User: The target is the sporulation protein YabP, from Clostridia.

Target sequence: MEDKMGECVLSLINREKMQITGVNNVASYDEAEIVIQTVLGILVVKGAGMHITNLNLEDGNLTVDGYINKLEFSEDKGAKLRDKSKGIFSRLIR

Starting nanobody, numbered sequentially along the chain: QVQLQESGGGLVQAGGSLRLSCAASERLSSILAVGWFRQAPGREREFLAQIYISTGSTYYAESVKDRTTISRDNAKNTVYLEMNNLNADDTGIYFCAAITIGLGPPGGLLLYWGQGTQVTVSS

Predicted starting complex, target first:
């Protein structure tokens, strides 16, 4: 309950750039899939050649560049996505 | 680029406790997660604990969760590891690590390691 409730605004420009507010955490990140924990739930972004070009977790702002195919808030699958965040170091190190 | 410096190591009596500090060169709010690891002589580096900075969510290795706490102090730009009831098997070099989000291209999760601090548990 310590996180300030705030707006989550998504701006998608030409399906090549997405700007997001209300970001609490990044649960996974590669060129094909970025999983973002937002104040409104888990956002799954799928695409190709994606990368984060601007990030401020203190303000909760994030920008993705790349070809964007799908945006999904995954409320029903939140438990599986939260489990991915538990092993972030092990997945990165092997 | 993040630089990490551990402190608080040294000689500790068996049954005692340790409190290690990991000071970051960047504000903690710019770091996604911090973890603690250790490496005993002749063994591979072992995960101990992690904390997500923005949410405070923690995760511990099962072998040490009963006696270990990871915490953060954003004002001091520092993450801590506390471990109680130490024994000789806890002797080793303790490292903190940080994951940041690399701005691209190419992007991804970026891993930075501290230099390590020696903890020696005497009987």
């Amino acid at each position: 309950m310590e996180d300030k409730m705030g707006e989550c605004v998504l701006s998608l420009i030409n399906r090549e750039k997405m700007q997001i507010t209300g970001v609490n955490n990044v649960a996974s990140y590669d060129e094909a899939e970025i999983v973002i924990q937002t104040v409104l739930g888990i956002l799954v972004v799928k695409g190709a050649g994606m990368h984060i070009t601007n990030l401020n977790l203190e303000d909760g702002n994030l920008t993705v560049d790349g070809y964007i195919n799908k945006l999904e808030f995954s409320e029903d699958k939140g438990a599986k996505l939260r489990d991915k965040s538990k092993g972030i170091f092990s997945r990165l190190i092997r | 680029q993040v630089q990490l410096q551990e402190s608080g190591g040294g000689l500790v009596q068996a049954g005692g406790s340790l409190r290690l500090s990991c000071a970051a060169s960047e504000r903690l709010s710019s770091i996604l997660a911090v973890g603690w690891f250790r490496q005993a002589p002749g063994r591979e580096r072992e995960f101990l604990a992690q904390i997500y900075i923005s949410t405070g969510s923690t995760y511990y290795a099962e072998s040490v969760k009963d006696r270990t706490t990871i915490s953060r102090d954003n004002a001091k730009n520092t993450v801590y590891l506390e471990m109680n009831n130490l024994n000789a098997d806890d002797t080793g070099i303790y490292f903190c690590a940080a994951i940041t989000i690399g701005l691209g291209p190419p992007g991804g999760l970026l891993l930075y390691w501290g230099q390590g601090t020696q903890v020696t548990v005497s009987s």

The structures and outcomes here all come from computed comparisons, not measurements.

I'm tempted to drop L103D from the panel. Would that mean missing a better binder?

Reply: No, drop it; predicted binding declines. Leu103, in the binder's CDR3, lies against Ile52 and Thr53 on a target strand. With aspartate there, the complex cannot be modelled reliably. A charged group is probably costly to bury where a hydrocarbon side chain sat. The starting design remains the parent sequence.

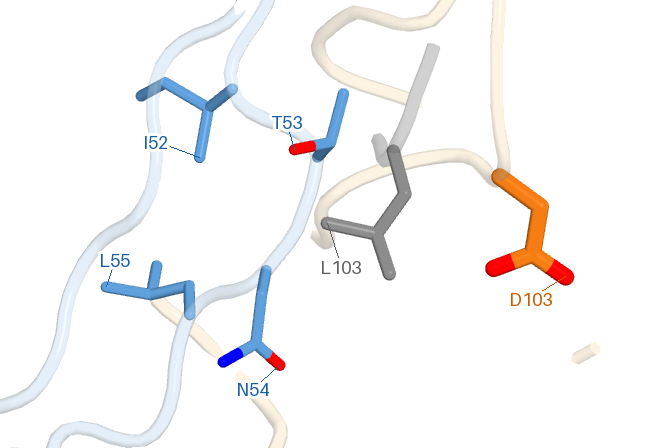
L103D beside target Ile52, Thr53, Asn54 and Leu55, with the old side chain gray, the new one orange and target residues blue. Dashes in these pictures mark polar contacts in a single prediction; some don't hold up in repeat predictions, and the text doesn't count them.

User: If we make S54N and L111Y, do we lose affinity?

Reply: No, we are predicted to gain it. In CDR2, Asn54 keeps the hydrogen bond serine made to the target's Asn24 backbone. In CDR3, Leu111 touched target Phe89, Leu92 and Ile93, whereas tyrosine touches only Leu92. Elsewhere, binder Phe47 reaches Ile93, and binder Tyr52 trades its hydrogen bond to the Ser85 backbone for bonds to the Ala27 and Ile88 backbones. That rearrangement may explain the gain, though neither mutation can take sole credit. Both enter the parent sequence.

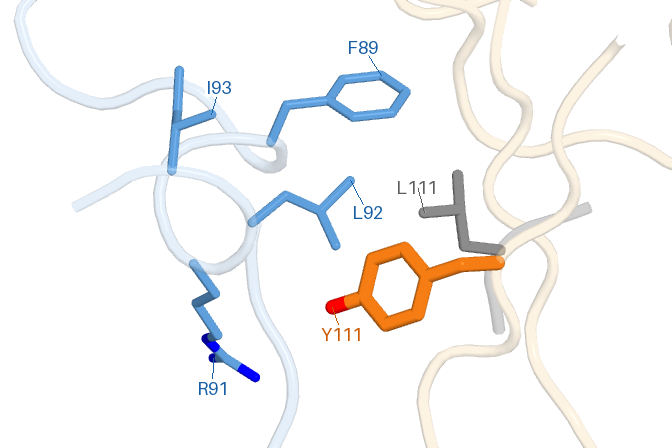
L111Y with target Phe89, Arg91, Leu92 and Ile93.

User: Is it true that Y59D with I101D would leave binding unaffected?

Reply: No, predicted binding drops sharply, and no dependable pose emerges. Binder Tyr59, in CDR2, only grazes target Lys84 and Gly87, but Ile101, in CDR3, nestles among target Val26, Tyr29, Ile52 and Leu55. A charge in that hydrophobic patch is the likelier culprit, although the pair doesn't isolate it.

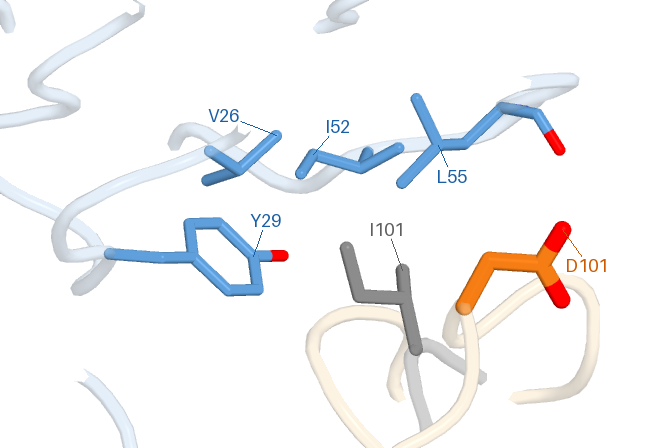
I101D with target Val26, Tyr29, Ile52 and Leu55.

User: Is binding lost with N54L?

Reply: Yes, it declines in the prediction. Leucine rests against target Asn24 and Leu57, but its side chain cannot make asparagine's hydrogen bond to the Asn24 backbone. Nearby, binder Tyr52 loses its bond to the Ala27 backbone. This position seems to need a polar group more than extra nonpolar surface.

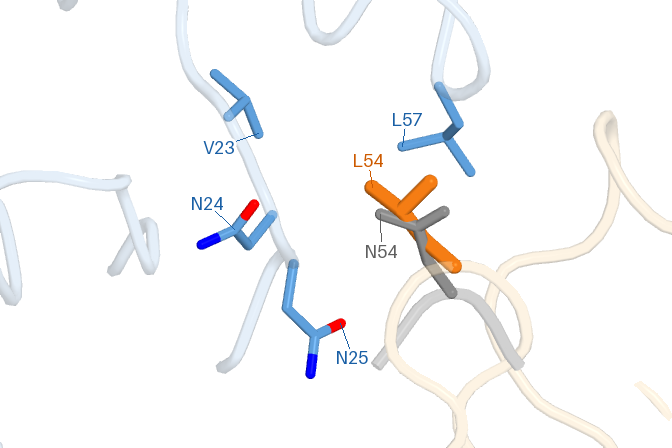
N54L with target Val23, Asn24, Asn25 and Leu57.

User: I'm tempted to skip L109G with Y111H. Would I miss a better binder?

Reply: No, skip it; predicted binding falls steeply. Leu109, in CDR3, bridges target Tyr29 and Ile88, while glycine holds no lasting contact. His111 only brushes target Leu92, which tyrosine leaned on. The binder shifts, and its Tyr52 and Asn54 lose their hydrogen bonds to the target backbone. Stripping nonpolar bulk from this end of CDR3 probably unseats the other loops too.

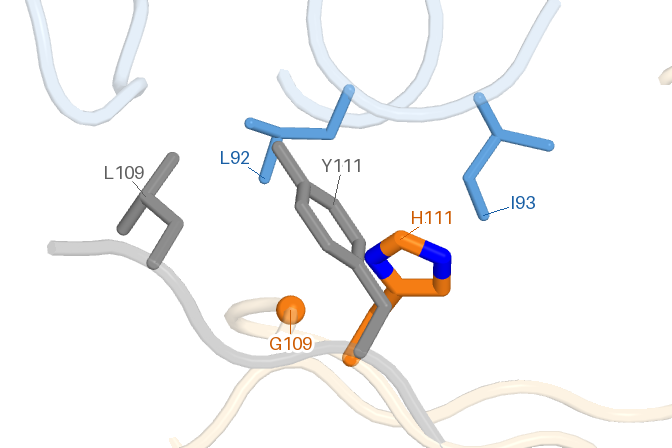
Y111H and L109G near target Leu92 and Ile93, with the parent binder superimposed on the mutant's pose.

User: If we make Y52T, do we lose affinity?

Reply: Yes, predicted affinity falls. Binder Tyr52, in CDR2, spans a target strand and helix, lying against Asn25 and Ile88 and hydrogen bonding to the backbones of Ala27 and Ile88. Threonine just skims Asn25. It has a hydroxyl too, but apparently lacks the reach and the broad ring this site suits.

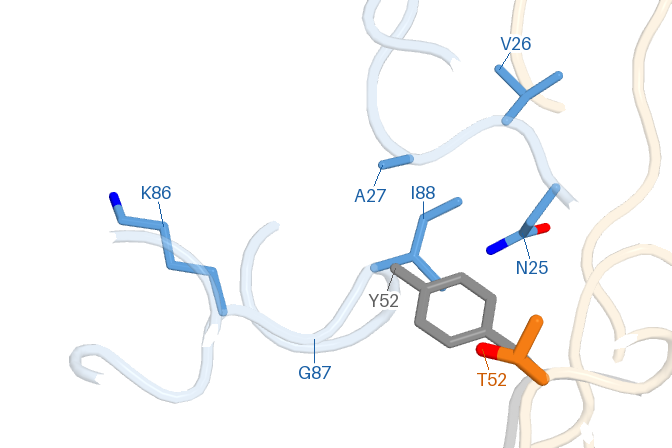
Y52T with target Asn25, Val26, Ala27, Lys86, Gly87 and Ile88.

User: Is it true that R27K with G108V would leave binding unaffected?

Reply: No, it is expected to drop. Neither arginine nor lysine at CDR1 position 27 holds a steady target contact in this background, and CDR3 position 108 only grazes target Tyr29 as either glycine or valine. Binder Phe47 loses target Ile93, but the contacts offer no clear explanation.

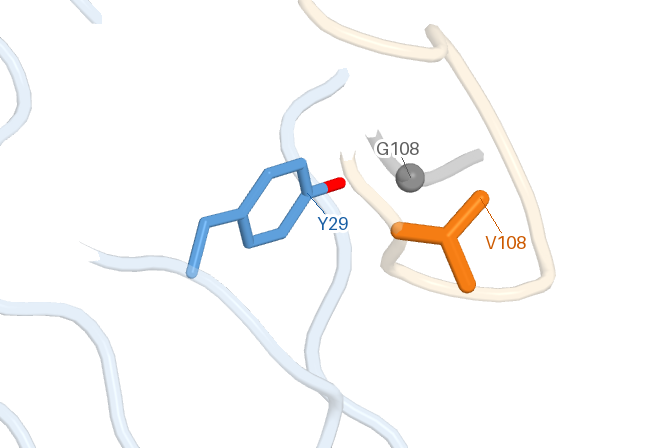
G108V beside target Tyr29.

User: Is binding lost with N54S and P105G?

Reply: Yes, predicted binding declines heavily, with no trustworthy pose. In the parent, binder Asn54 bonds to the target's Asn24 backbone, and Pro105, in CDR3, sits against target His51. Serine made that same bond in the starting design, so suspicion falls on P105G: exchanging rigid proline for flexible glycine may loosen the loop. That remains an inference.

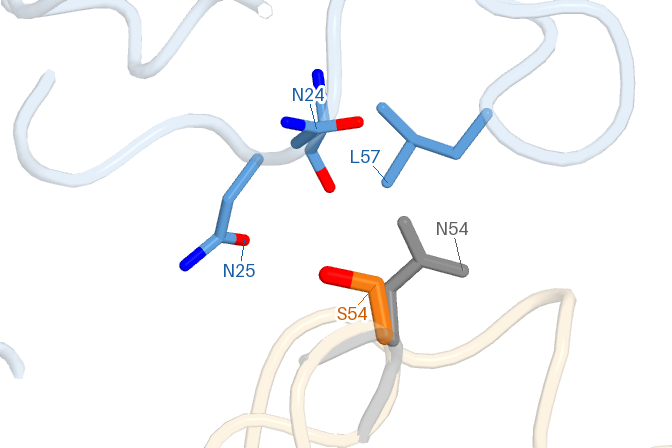
N54S near target Asn24, Asn25 and Leu57, with the mutant superimposed on the parent's pose.

User: I'm tempted to leave out A98V with L103V. Would that cost me a better binder?

Reply: No, leave it out; modelled binding declines. Binder Ala98, in CDR3, hardly meets target Phe89, and valine makes no stable contact. Leu103 covers target Ile52, Thr53 and Asn54, while the shorter valine retains only Thr53. Together with L103D, this suggests that position 103 needs both length and nonpolar character, though A98V may contribute.

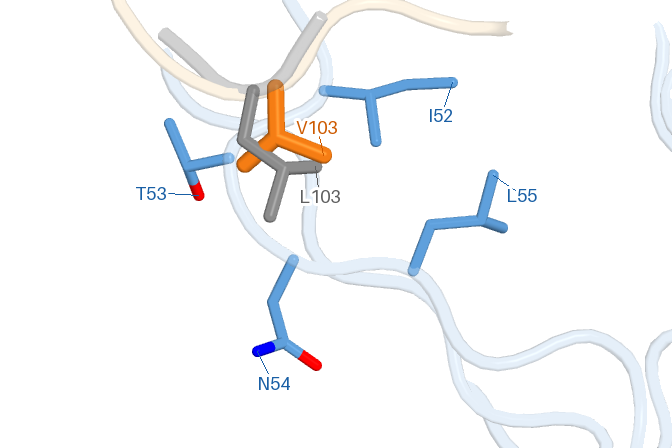
L103V with target Ile52, Thr53, Asn54 and Leu55.

User: If we make G107R, do we lose affinity?

Reply: No, computed affinity rises. Gly107, in CDR3, is only in glancing contact with target Tyr29 and His51. Arginine lies against His51, while binder Pro105 leaves it and binder Gly104 loses its backbone hydrogen bond to target Ile52. The long side chain presumably covers the histidine well enough to outweigh those losses; no salt bridge appears. G107R joins the parent sequence.

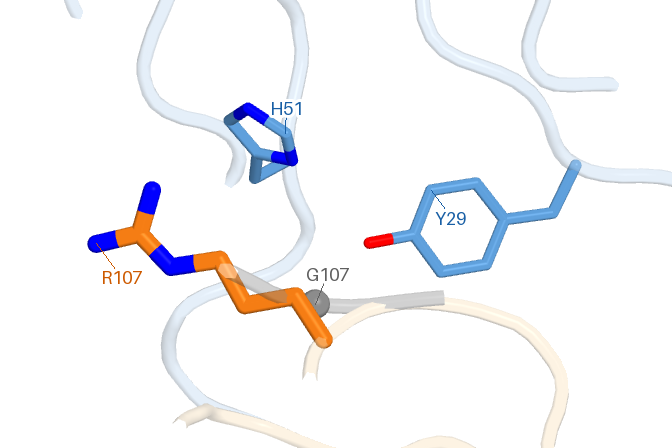
G107R with target Tyr29 and His51.

User: Is it true that A97V would leave binding unaffected?

Reply: No, it is predicted to rise. At the base of CDR3, both alanine and valine touch Phe89 on the target helix. Valine's extra methyl groups plausibly fill the space beside that ring more snugly. Elsewhere, binder Tyr52 settles against target Ala27, and binder Phe37 loses Ile93. A97V is carried forward.

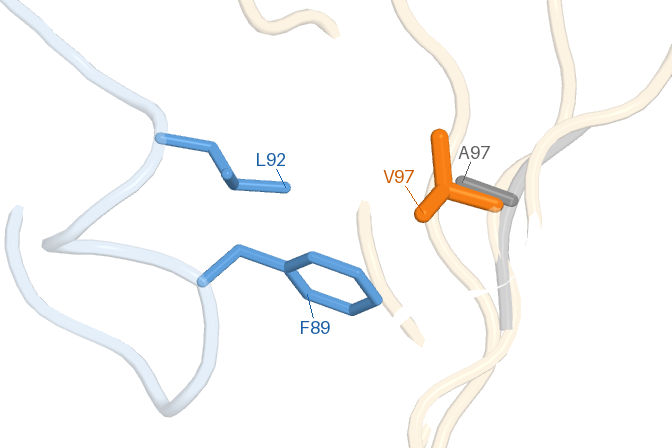
A97V with target Phe89 and Leu92.

User: Is binding lost with A33V and T55V?

Reply: No, the prediction is a gain. In CDR1, Val33 keeps alanine's contact with target Phe89 and adds Ile88. In CDR2, Val55 meets target Asn24 and Asn25 as threonine did, with a methyl replacing the hydroxyl. Binder Gln50 and Tyr52 also regain hydrogen bonds to the target's Ser85 backbone, while Gln50 gives up its bond to Ile88. Closer packing around the helix is a reasonable explanation, but the mutations can't be separated. Both join the parent sequence.

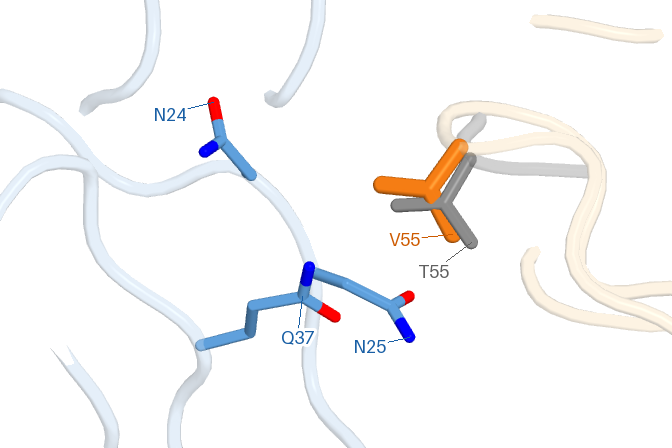
T55V with target Asn24, Asn25 and Gln37.

User: I'm tempted to drop L32R with I101V. Would that mean missing a better binder?

Reply: No, drop it; predicted binding is far weaker, and the binder's placement becomes uncertain. Leu32, in CDR1, touches target Val26, part of the patch that binder Ile101 occupies. The pair puts a charge beside that patch and shortens the side chain filling it. Either could be responsible.

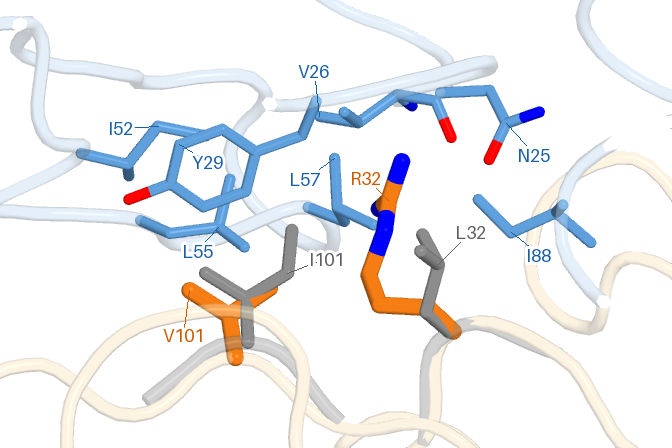
I101V and L32R near target Val26, Tyr29, Ile52 and Leu55, with the mutant superimposed on the parent's pose.

User: If we make N54R and V97A, do we lose affinity?

Reply: Yes, predicted affinity falls a long way. Binder Arg54 hydrogen bonds to the backbones of target Val23, Leu57 and Glu58, but gives up asparagine's bond to Asn24, and binder Tyr52 loses its hold on Ala27. Ala97 still touches target Phe89, yet reverses an earlier gain, so arginine can't take all the blame. Extra hydrogen bonds evidently don't guarantee a better fit.

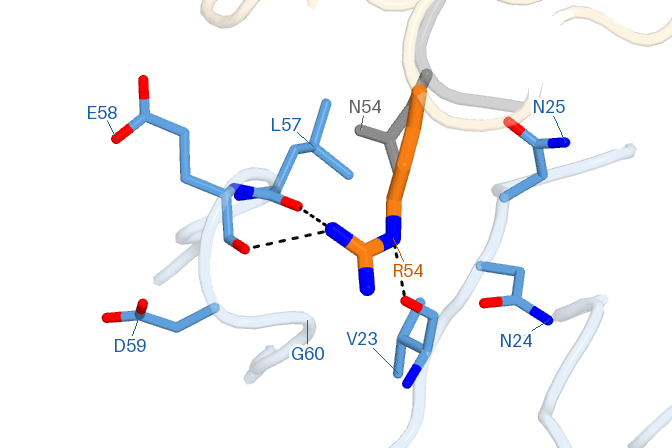
N54R with target Val23, Asn24, Asn25, Leu57, Glu58 and Asp59.

User: Is it true that I101Q with Y111Q would leave binding unaffected?

Reply: No, modelled binding drops greatly, and the binder adopts a different pose. Gln101 touches target Tyr29 and bonds to its backbone, but abandons isoleucine's contacts with Val26, Ile52 and Leu55. Gln111 still meets target Leu92, and now touches Ile88 and bonds to its backbone. These polar contacts probably fail to repay the lost hydrophobic burial.

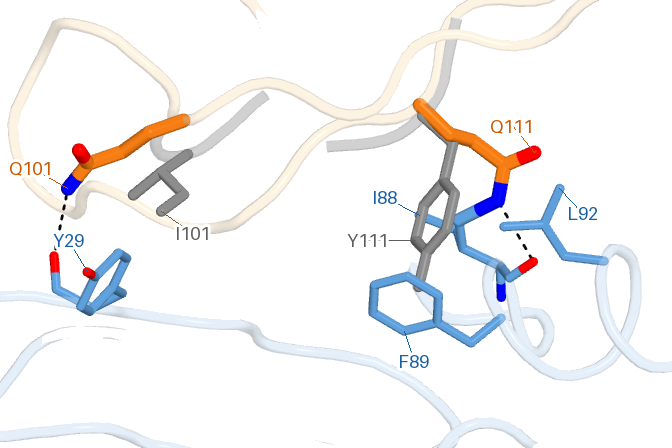
I101Q and Y111Q near target Tyr29, Ile88, Phe89 and Leu92, with the parent binder superimposed on the mutant's pose.

User: Is binding lost with G35L and Y59W?

Reply: Yes, it is expected to decline. Gly35, in CDR1, scarcely reaches target Phe89, whereas leucine presses on Phe89, Ser90 and Ile93. Binder Tyr59 lies on target Ser85 and Lys86, and tryptophan spreads further, to Leu81, Arg82, Lys84 and Gly87. But the pose shifts: binder Phe37 loses Phe89 and Leu92, and Val33 loses Ile88. The added bulk seems to push the helix out of its seat.

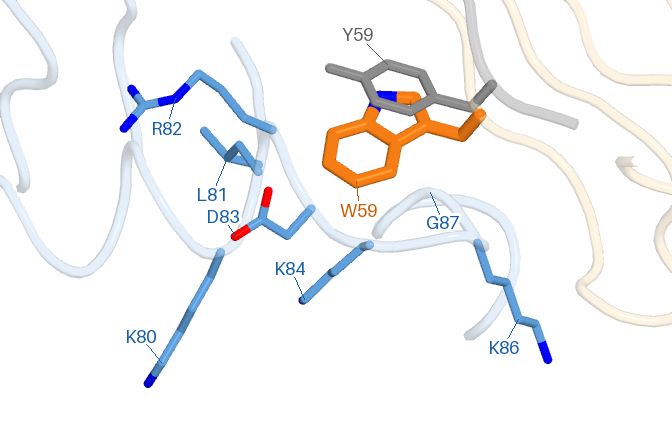
Y59W with target Lys80, Leu81, Arg82, Asp83, Lys84, Lys86 and Gly87.

User: I'm tempted to omit G35K. Would I miss a better binder?

Reply: No, omit it; predicted binding falls sharply, and no credible pose is found. Binder Gly35 leaves room beside target Phe89, and lysine would put both bulk and charge into that nonpolar space. Taken with the Leu35 mutant, this suggests the position is best kept small.

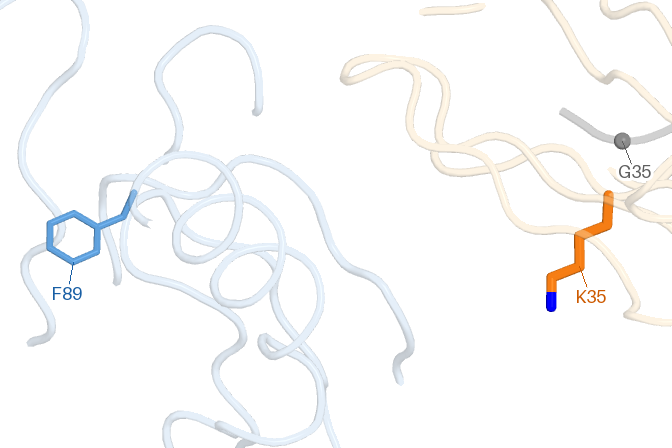
G35K beside target Phe89.

User: Which design comes out best overall?

Reply: The one carrying A33V, S54N, T55V, A97V, G107R and L111Y. It is predicted to bind far better than the starting nanobody, with a confidently modelled interface.

Final sequence: QVQLQESGGGLVQAGGSLRLSCAASERLSSILVVGWFRQAPGREREFLAQIYINVGSTYYAESVKDRTTISRDNAKNTVYLEMNNLNADDTGIYFCVAITIGLGPPRGLLYYWGQGTQVTVSS

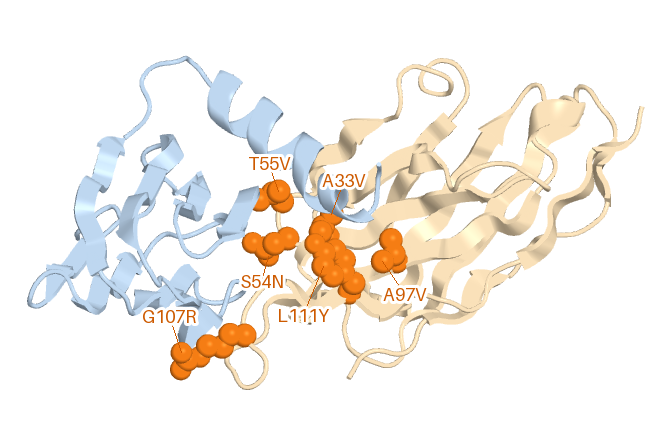
The whole final complex, with the target pale blue, the binder pale orange and side chains that differ from the start as orange spheres.

User: What does this target want from a binder?

Reply: The predictions favor a close hydrophobic fit around two regions. The target helix bearing Ile88, Phe89 and Leu92, with Ile93 just beyond it, is cradled by binder Val33, Val97, Ile99 and Leu109 and the aromatic Phe37, Phe47, Tyr111 and Trp113. Modest growth from alanine to valine suits this site, while Gly35 appears to leave necessary room.

On the target strands, the predictions favor isoleucine at binder position 101, among Val26, Tyr29, Ile52 and Leu55, although its replacements all came paired with other mutations. Leucine at 103 covers the neighboring strand, and arginine at 107 suits His51. Pro105 is probably worth keeping for loop shape.

In CDR2, they favor tyrosine at 52, linking strand and helix through packing and backbone hydrogen bonds, and a compact polar residue such as asparagine at 54, bonding to the target's Asn24 backbone.

Avoid charged or polar side chains in the hydrophobic patches, shorter ones at binder positions 52, 101, 103 and 109, and bulk at 35. Added contacts are not predicted to pay when they displace the existing fit.